# Design review: a minibinder against a MaoC-like domain-containing protein from Oceanospirillales

Target sequence: MQADTLSSIPSLWRLYAGAAVKRGRPAGDSLPALSVSVAGVRADRSQVKAYNRVCGFEQQETLAATFLHILSFPLQMHLLVHNAMPVAPMGLVHVRNRIRQYRPVGQEELLWIDCTVGETRRVDTGLEFDFNTRIEANGEPVWESVSTTLSRMPGKAAGNKPLRQDQTPPEPDETWSLPPDLGRRYGAVSGDRNPIHLYPFTAKLFGFWRPIAHGMWSKARCLAALASTIGNKPFSIDVRFKTPVYLPSDVCFSRQQVESGVDFQLYSTGGRPHLTGEVAWL

Starting binder sequence: MKLSDEEIEKILKIMAKIGIEYFKKKYGEKVKNPFSGDLSEETYEKAFPVRSAFFLFFFLLLYLNENQ

Predicted complex (target, then binder):
Amino acid sequence: MQADTLSSIPSLWRLYAGAAVKRGRPAGDSLPALSVSVAGVRADRSQVKAYNRVCGFEQQETLAATFLHILSFPLQMHLLVHNAMPVAPMGLVHVRNRIRQYRPVGQEELLWIDCTVGETRRVDTGLEFDFNTRIEANGEPVWESVSTTLSRMPGKAAGNKPLRQDQTPPEPDETWSLPPDLGRRYGAVSGDRNPIHLYPFTAKLFGFWRPIAHGMWSKARCLAALASTIGNKPFSIDVRFKTPVYLPSDVCFSRQQVESGVDFQLYSTGGRPHLTGEVAWL
Amino acid sequence: MKLSDEEIEKILKIMAKIGIEYFKKKYGEKVKNPFSGDLSEETYEKAFPVRSAFFLFFFLLLYLNENQ
Repeated sequence: MQADTLSSIPSLWRLYAGAAVKRGRPAGDSLPALSVSVAGVRADRSQVKAYNRVCGFEQQETLAATFLHILSFPLQMHLLVHNAMPVAPMGLVHVRNRIRQYRPVGQEELLWIDCTVGETRRVDTGLEFDFNTRIEANGEPVWESVSTTLSRMPGKAAGNKPLRQDQTPPEPDETWSLPPDLGRRYGAVSGDRNPIHLYPFTAKLFGFWRPIAHGMWSKARCLAALASTIGNKPFSIDVRFKTPVYLPSDVCFSRQQVESGVDFQLYSTGGRPHLTGEVAWL
Repeated sequence: MKLSDEEIEKILKIMAKIGIEYFKKKYGEKVKNPFSGDLSEETYEKAFPVRSAFFLFFFLLLYLNENQ
């Protein structure tokens, strides 16, 4: 295992410059065991304020669980641009994300963050692999996630599945109108500037005829809609990203109380699933 | 003054055209256009010089526009 310990969160602009010049190469059935950690990380209050505005969270002294992903994202990029990583860092697609939050985290808390390349799986559309992230405050685990990312094979459509028939959707609890610049707005507050989200011209390079919403924006917006139900309870929130959310568009959100927590879905006005997810109490 | 989204996309199209012309003039027809819509492995490999130069300019443009 190659393990890096950084003195500070690396610059995403420097990492994207590295990503721009990094050629992908053939990967085997497993990726190198890479990890990176950093201590003394504190959220930037102006970034938190802007992130909450873009994602629909009320401003609070505690961080949204999905914001902690944003703090860790530069570590994921550090691993992606690492010389030992064969996967090309640009154009990757987020397919699943699991977050477990053991308590609310305050904006002023100093955090230790560790990100590790985990399991790898070859699938019909390419190579899936996990980023395992852990966050601690004062030596106490407070948050963890597994992000599953897909490196698509050249010539394959972005995460396509066999065509499924639309079903009559449930009546939505909320309907949201997504503006054409949402990907640019989220990119600016999150630092996730994957070109598939930003401009029609840059999305075209990766097989998308228009920009698509970030999966983690969609997850954050759903989390915001569930905020009053979650309160301060320890919880997990798991999502599976289904079809791309092209921008602009209207999307429908629905939720159902279940014994273990809350199930939720995001879908097009025609019933095409964008995201399915679940909140479970810990 | 910050550039509008329309101005940025116009600049990106111009930069892409310039990059394609430059690399084709320098390396001939072994260089392919990353904006062709052909997502094959051959096109990815042969388009990489143009694609790489384009994304370096892209991130620099975004950086400058955000950090005047």

Every structure and binding outcome described here is a computational prediction, not a measurement.

Mutant 1. Together, F35V, Y44H, S52M and L62W severely compromise predicted affinity, and the starting binder remains the working design. Binder Val35 keeps target Leu205 but loses Phe201, while Met52 trades serine's hydrogen bond to the target's Ala20 backbone for packing against Val21. Binder Trp62 leaves target Trp13 for Arg184, Arg193, Leu198 and Tyr199, and His44 makes no lasting contact. The individual costs cannot be separated.

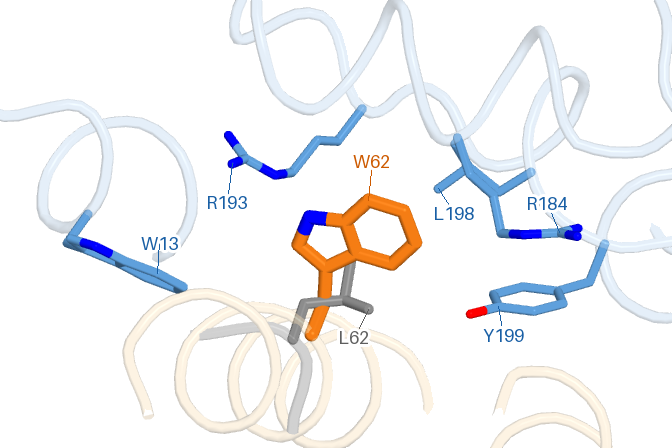
L62W near target Trp13, Arg184, Arg193, Leu198 and Tyr199, with the old side chain gray, the new one orange and target residues blue. Dashes in these pictures mark polar contacts in a single prediction; some don't hold up in repeat predictions, and the text doesn't count them.

Mutant 2. When Y63R is modeled, the complex is essentially unaffected, and the mutation is set aside. Arginine in the binder's second helix lies against target Trp13 as tyrosine does, suggesting that this contact needs no aromatic partner.

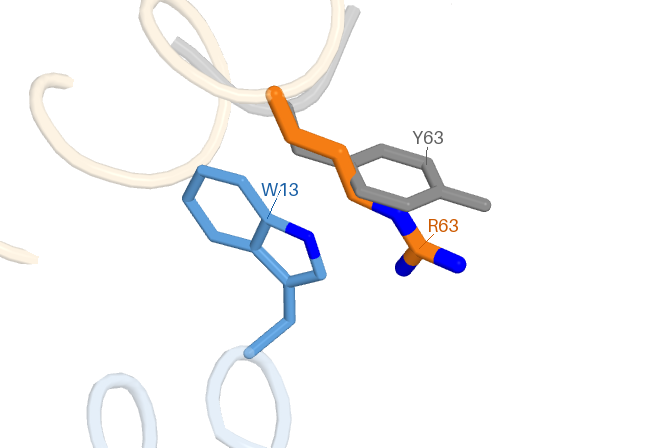
Y63R beside target Trp13.

Mutant 3. Under F48A, predicted affinity holds steady, and the working design keeps Phe48. This second-helix ring covers target Val21, Lys22 and Arg23, whereas alanine reaches only Arg23. The extra coverage appears dispensable.

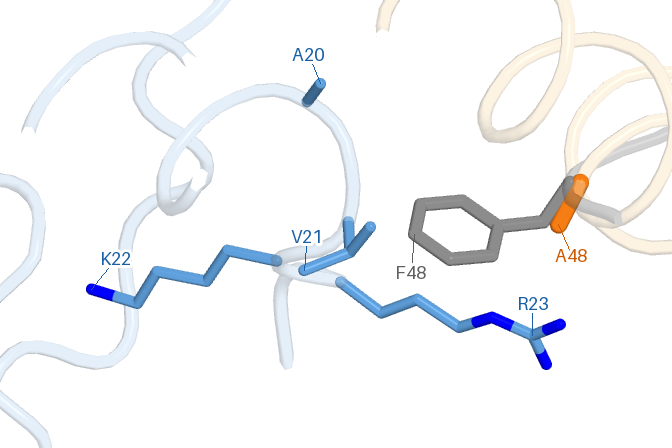
F48A with target Ala20, Val21, Lys22 and Arg23.

Mutant 4. The F48L variant's predicted binding underperforms the working design, so it is dropped. Like alanine, leucine retains only target Arg23. Since alanine is tolerated, the lost contacts do not explain the decline.

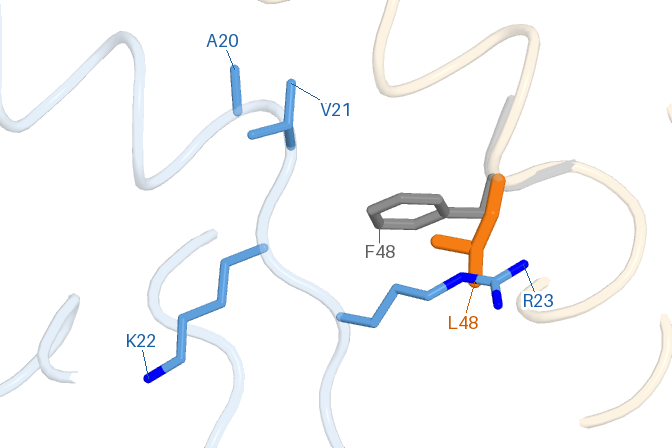
F48L with target Ala20, Val21, Lys22 and Arg23.

Mutant 5. Against the working design, D5P, I14E, F55L and Y63K are predicted to make a better binder, and all are carried forward. Binder Pro5 still touches target Arg184, giving up aspartate's salt bridge and Tyr199 contact but also its like-charge proximity to Asp181. Binder Leu55 keeps target Ala20 and Leu205 while releasing Met90, Pro195 and Phe206. Binder Lys63 stays on target Trp13, and Glu14 is off the interface. Elsewhere, binder Arg51, Ser52 and Leu62 gain target Leu205, Val21 and Arg193, respectively. A smaller residue 55 may let the second helix settle differently, but no mutation can be credited alone.

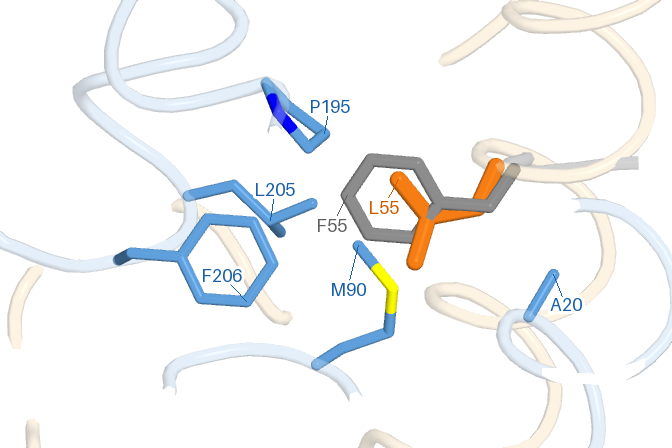
F55L among target Ala20, Met90, Pro195, Leu205 and Phe206.

Mutant 6. The K13Q variant ties with the new working design on predicted affinity and is not adopted. Glutamine in the first helix rests on target Phe201 as lysine does, so the positive charge seems unnecessary. Binder Leu12 loses its own Phe201 contact without evident cost.

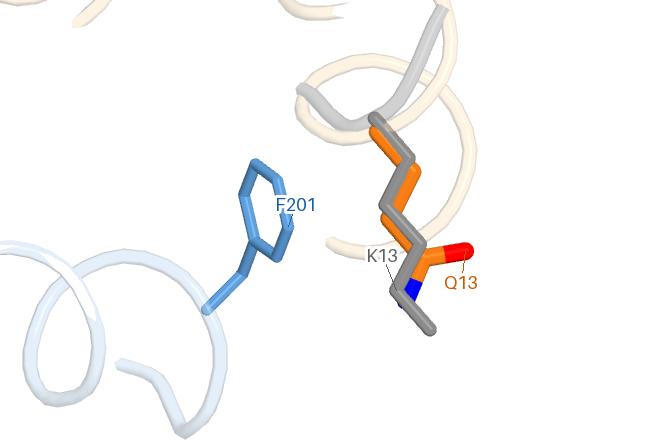
K13Q beside target Phe201.

Mutant 7. The I8T mutation spares predicted affinity, and Ile8 stays. Both side chains meet target Tyr199 from the first helix. Threonine is smaller and more polar but shares isoleucine's branching next to the backbone, which may be enough here.

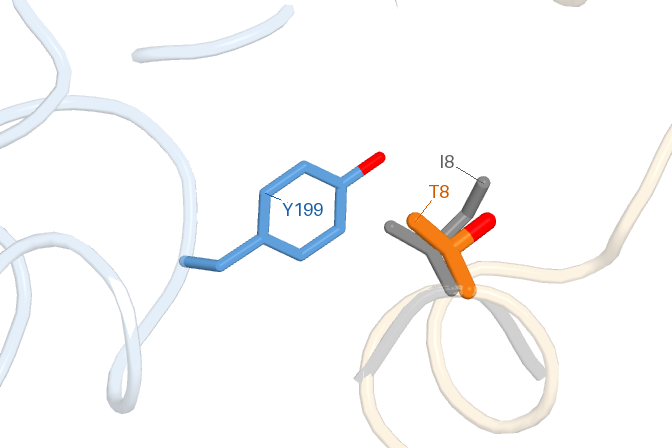
I8T beside target Tyr199.

Mutant 8. When P5S is modeled, the complex is about as stable as before, and Pro5 is retained. Proline sits against target Arg184, while serine only grazes Arg184 and Tyr199. Close packing at this end of the first helix seems to matter little.

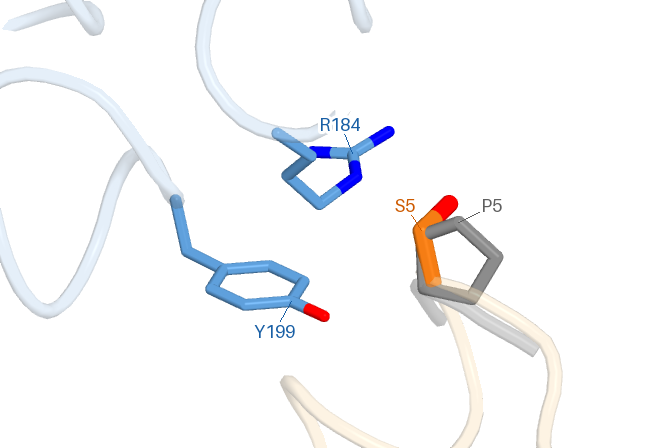
P5S near target Arg184 and Tyr199.

Mutant 9. Under I8E, predicted affinity goes down, and the mutation is discarded. Glutamate keeps the contact with target Tyr199 and adds a hydrogen bond to it, while binder Leu12 shifts from target Phe201 to Tyr199. The new bond may not repay the cost of partly shielding a charge from water.

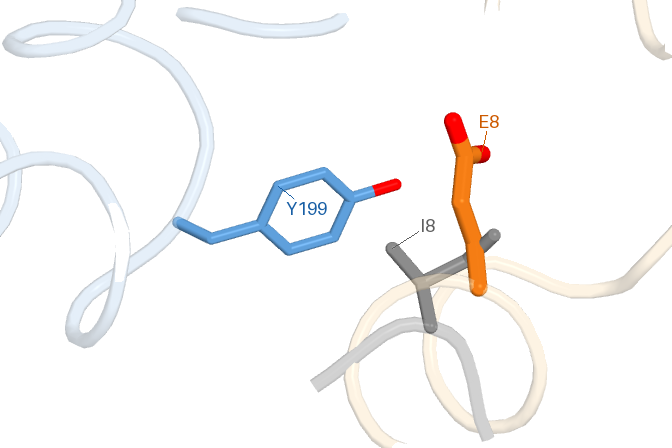
I8E beside target Tyr199.

Mutant 10. With Y44H, L55T, F59D and K63R, predicted binding falls short of the working design, which stands. Binder Phe59 lies against target Tyr16, Ala20 and Pro195, but Asp59 merely brushes Trp13, Tyr16 and Ala17. Binder Thr55 keeps target Ala20 and loses Leu205, Arg63 stays on Trp13, and His44 has no lasting contact. Putting polar groups on a largely nonpolar surface is a plausible cause, though neither change is isolated.

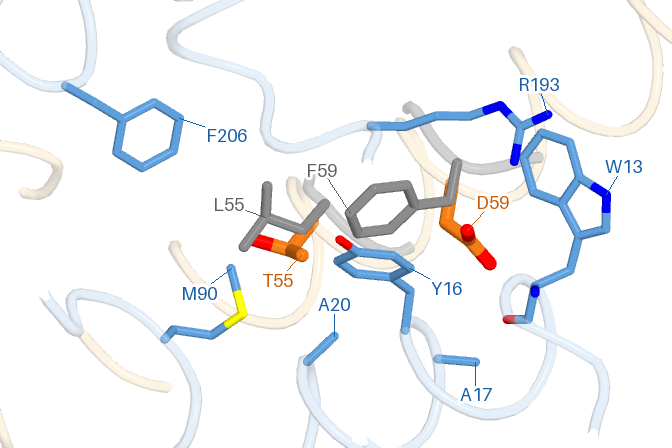
F59D and L55T with target Trp13, Tyr16, Ala17, Ala20, Met90, Arg193 and Phe206.

Mutant 11. L12F is predicted to leave a much poorer binder than the working design, so Leu12 stays. Phenylalanine touches target Phe201 just as leucine does. However, binder Glu9 loses its hydrogen bond to the Phe201 backbone and binder Leu62 loses target Arg193, although Leu55 gains Pro195. The bulkier ring probably disturbs how the first helix is seated.

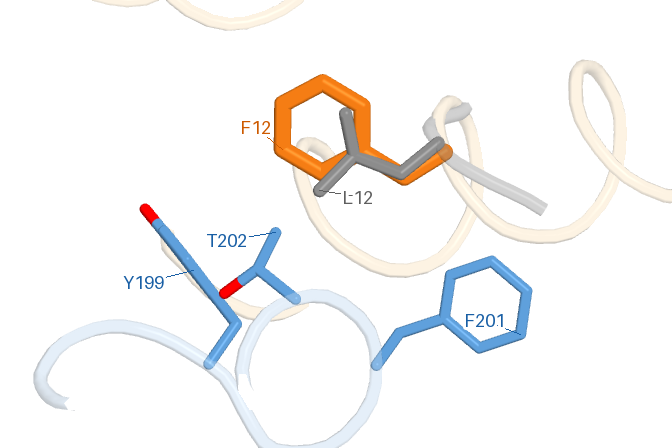
L12F with target Tyr199, Phe201 and Thr202.

Mutant 12. The variant carrying P5Y, K13W, P34I and L55N loses heavily on predicted affinity and is dropped. Binder Tyr5 extends from target Arg184 to Tyr199 and Pro200, and Trp13 of the binder stays on target Phe201. Binder Ile34, in the loop, and Asn55 both lose target Leu205, although binder Ala16 and Asn33 pick it up. Asparagine may suit this nonpolar patch poorly, but the larger aromatics or the lost loop proline could also be responsible.

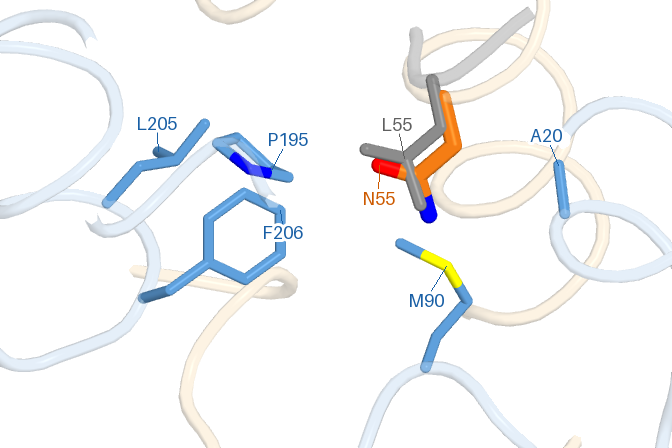
L55N among target Ala20, Met90, Pro195, Leu205 and Phe206.

Mutant 13. Combined, I8D, E9D, L62E and E66K compromise predicted affinity, and none is kept. Binder Asp8 hydrogen-bonds to target Tyr199, while the shortened Asp9 keeps its bond to the Phe201 backbone but loses Pro200. Binder Lys66 forfeits the salt bridge to target Arg193, and Glu62 takes it over, also bonding to Tyr199. These new polar contacts may not offset replacing nonpolar side chains with charged ones.

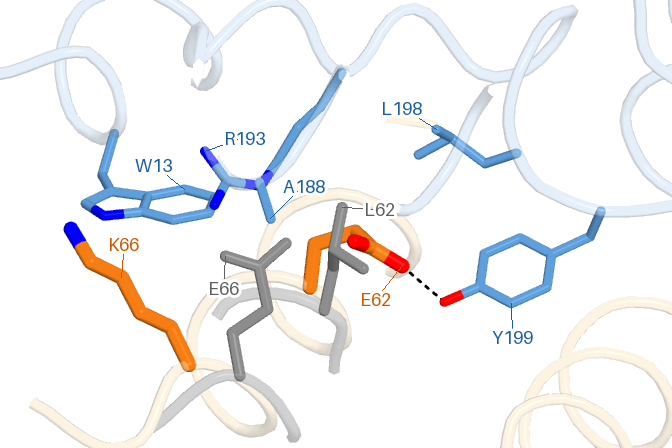
L62E and E66K with target Trp13, Ala188, Arg193, Leu198 and Tyr199.

Mutant 14. When A16M is modeled, the complex is stabilized, and this becomes the working design. Alanine in the first helix touches only target Phe201, while methionine also reaches Leu205. The binder's loop contacts rearrange: Asn33 meets target Leu205 and hydrogen-bonds to its backbone, and Phe35 moves from Phe201 to Phe206. Binder Pro34 and Arg51 release Leu205. A longer, flexible nonpolar side chain likely fills this hydrophobic space better.

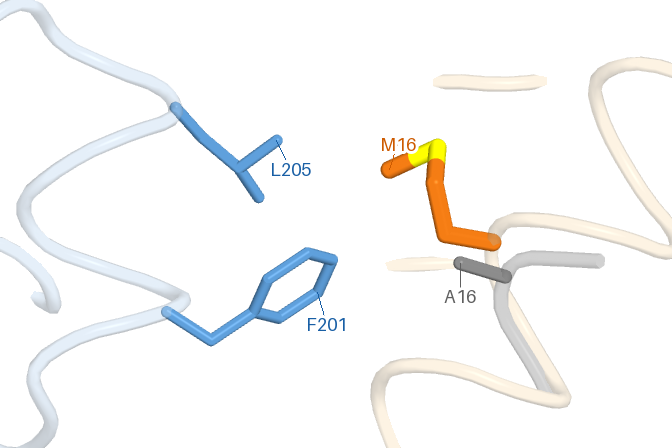
A16M beside target Phe201 and Leu205.

Mutant 15. Under I8M, predicted affinity drops, and Ile8 stays. Methionine still meets target Tyr199, but binder Leu12 slides from Phe201 to Tyr199, and binder Glu9 and Asn33 lose their hydrogen bonds to the target backbone. New backbone bonds from binder Gly37 and Leu39 to target Lys204 and Gly155 do not compensate. Taken with threonine and glutamate, this suggests that position 8 prefers a compact, branched side chain.

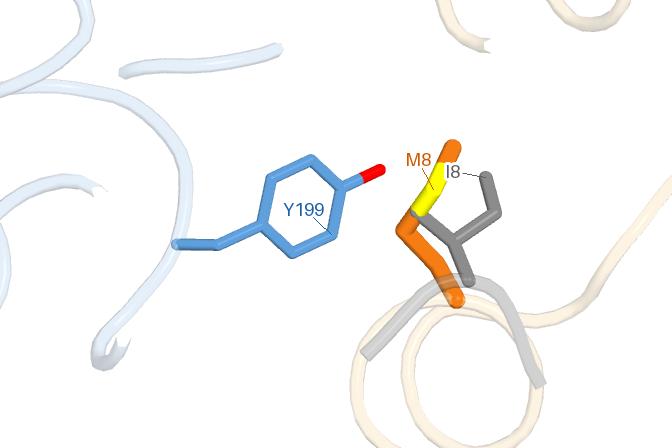
I8M beside target Tyr199.

Mutant 16. With E14K, I20K, L55F and K63Y, predicted binding trails the working design by a wide margin, and all are dropped. Binder Phe55 expands from target Ala20 and Met90 to include Pro195, Leu205 and Phe206, and Tyr63 stays on Trp13. Meanwhile, binder Glu9 loses its bond to the target's Phe201 backbone, and Lys13 loses that residue too. Binder positions 14 and 20 make no lasting target contact, so the lysines could act through charge or folding. Broader contact at position 55 does not guarantee a better prediction.

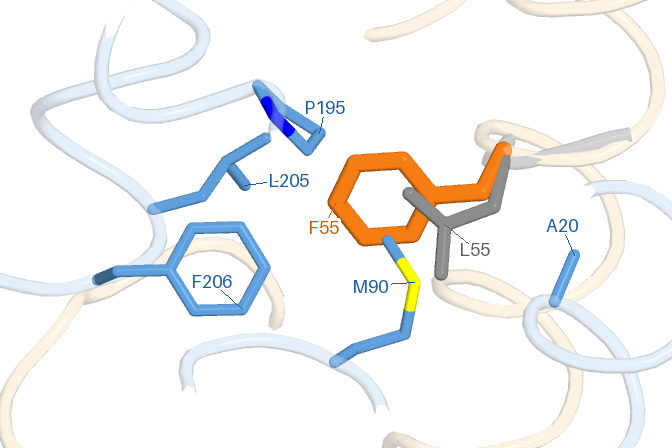
L55F among target Ala20, Met90, Pro195, Leu205 and Phe206.

Mutant 17. E9T, L12Y, D38Q and L62E are predicted to leave a far poorer binder, and the working design stands. Binder Thr9 still touches target Phe201 but loses the backbone bond, Tyr199 and Pro200. Binder Tyr12 stays on Phe201, echoing the unfavorable ring in mutant 11. Binder Glu62 bonds to target Tyr199 but loses Arg193, and Gln38 only skims Gly155. Disruption around Phe201 is a likely contributor, though the combination leaves this unproven.

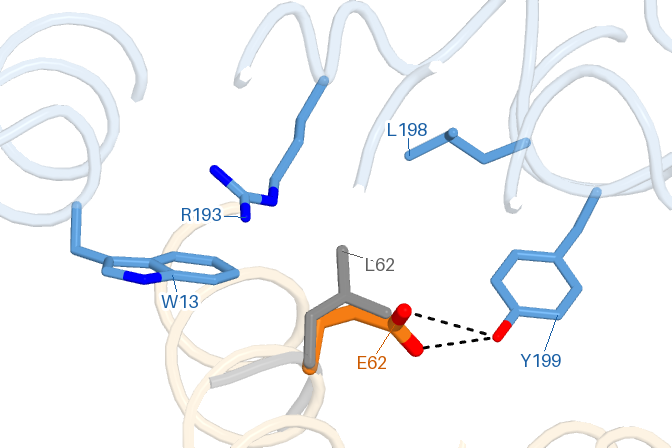
L62E with target Trp13, Arg193, Leu198 and Tyr199.

The best design is mutant 14, which carries D5P, I14E, A16M, F55L and Y63K. It is predicted to bind far better than the starting binder, with a confidently modeled interface.

Final binder sequence: MKLSPEEIEKILKEMMKIGIEYFKKKYGEKVKNPFSGDLSEETYEKAFPVRSAFLLFFFLLLKLNENQ

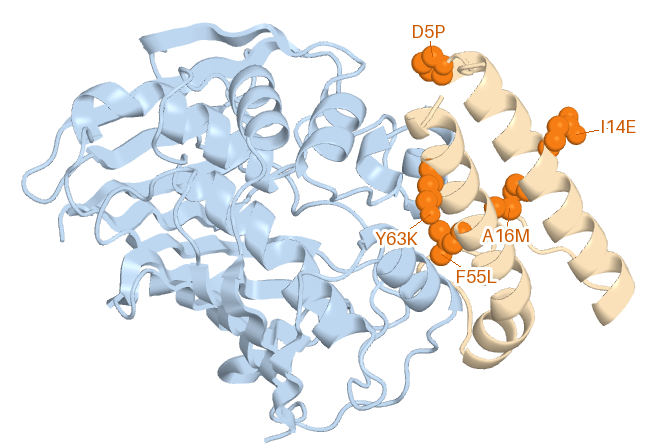
The whole final complex, with the target pale blue, the binder pale orange and side chains that differ from the start shown as orange spheres.

The predictions favor close, mostly nonpolar coverage of target Tyr199, Phe201 and Leu205. On the binder's first helix, that means isoleucine or threonine at 8, leucine at 12 and methionine at 16, with Glu9 bonded to the Phe201 backbone. Loop residues Asn33 and Phe35 complete the cover over target Leu205 and Phe206.

On the second helix, the favored design places binder Phe54 and Phe58 on the target's Pro195 to Leu205 stretch, and Leu55, Leu56 and Phe59 on its Tyr16 to Val21 stretch. Binder Leu62 meets target Trp13, Arg193 and Tyr199, Ser52 bonds to the Ala20 backbone, and Glu45 and Glu66 pair with Arg23 and Arg193. These preferences are less certain because none is tested alone. Binder positions 5, 13 and 63 tolerate the polar single replacements tried.

The predictions disfavor an aromatic ring at binder position 12, glutamate or methionine at 8, and leucine at 48, even though alanine is tolerated there. On weaker evidence from combined mutations, they also disfavor polar residues at 55 and 59, and tryptophan or glutamate at 62. An added hydrogen bond or a larger side chain is not expected to help if it unsettles the surrounding fit.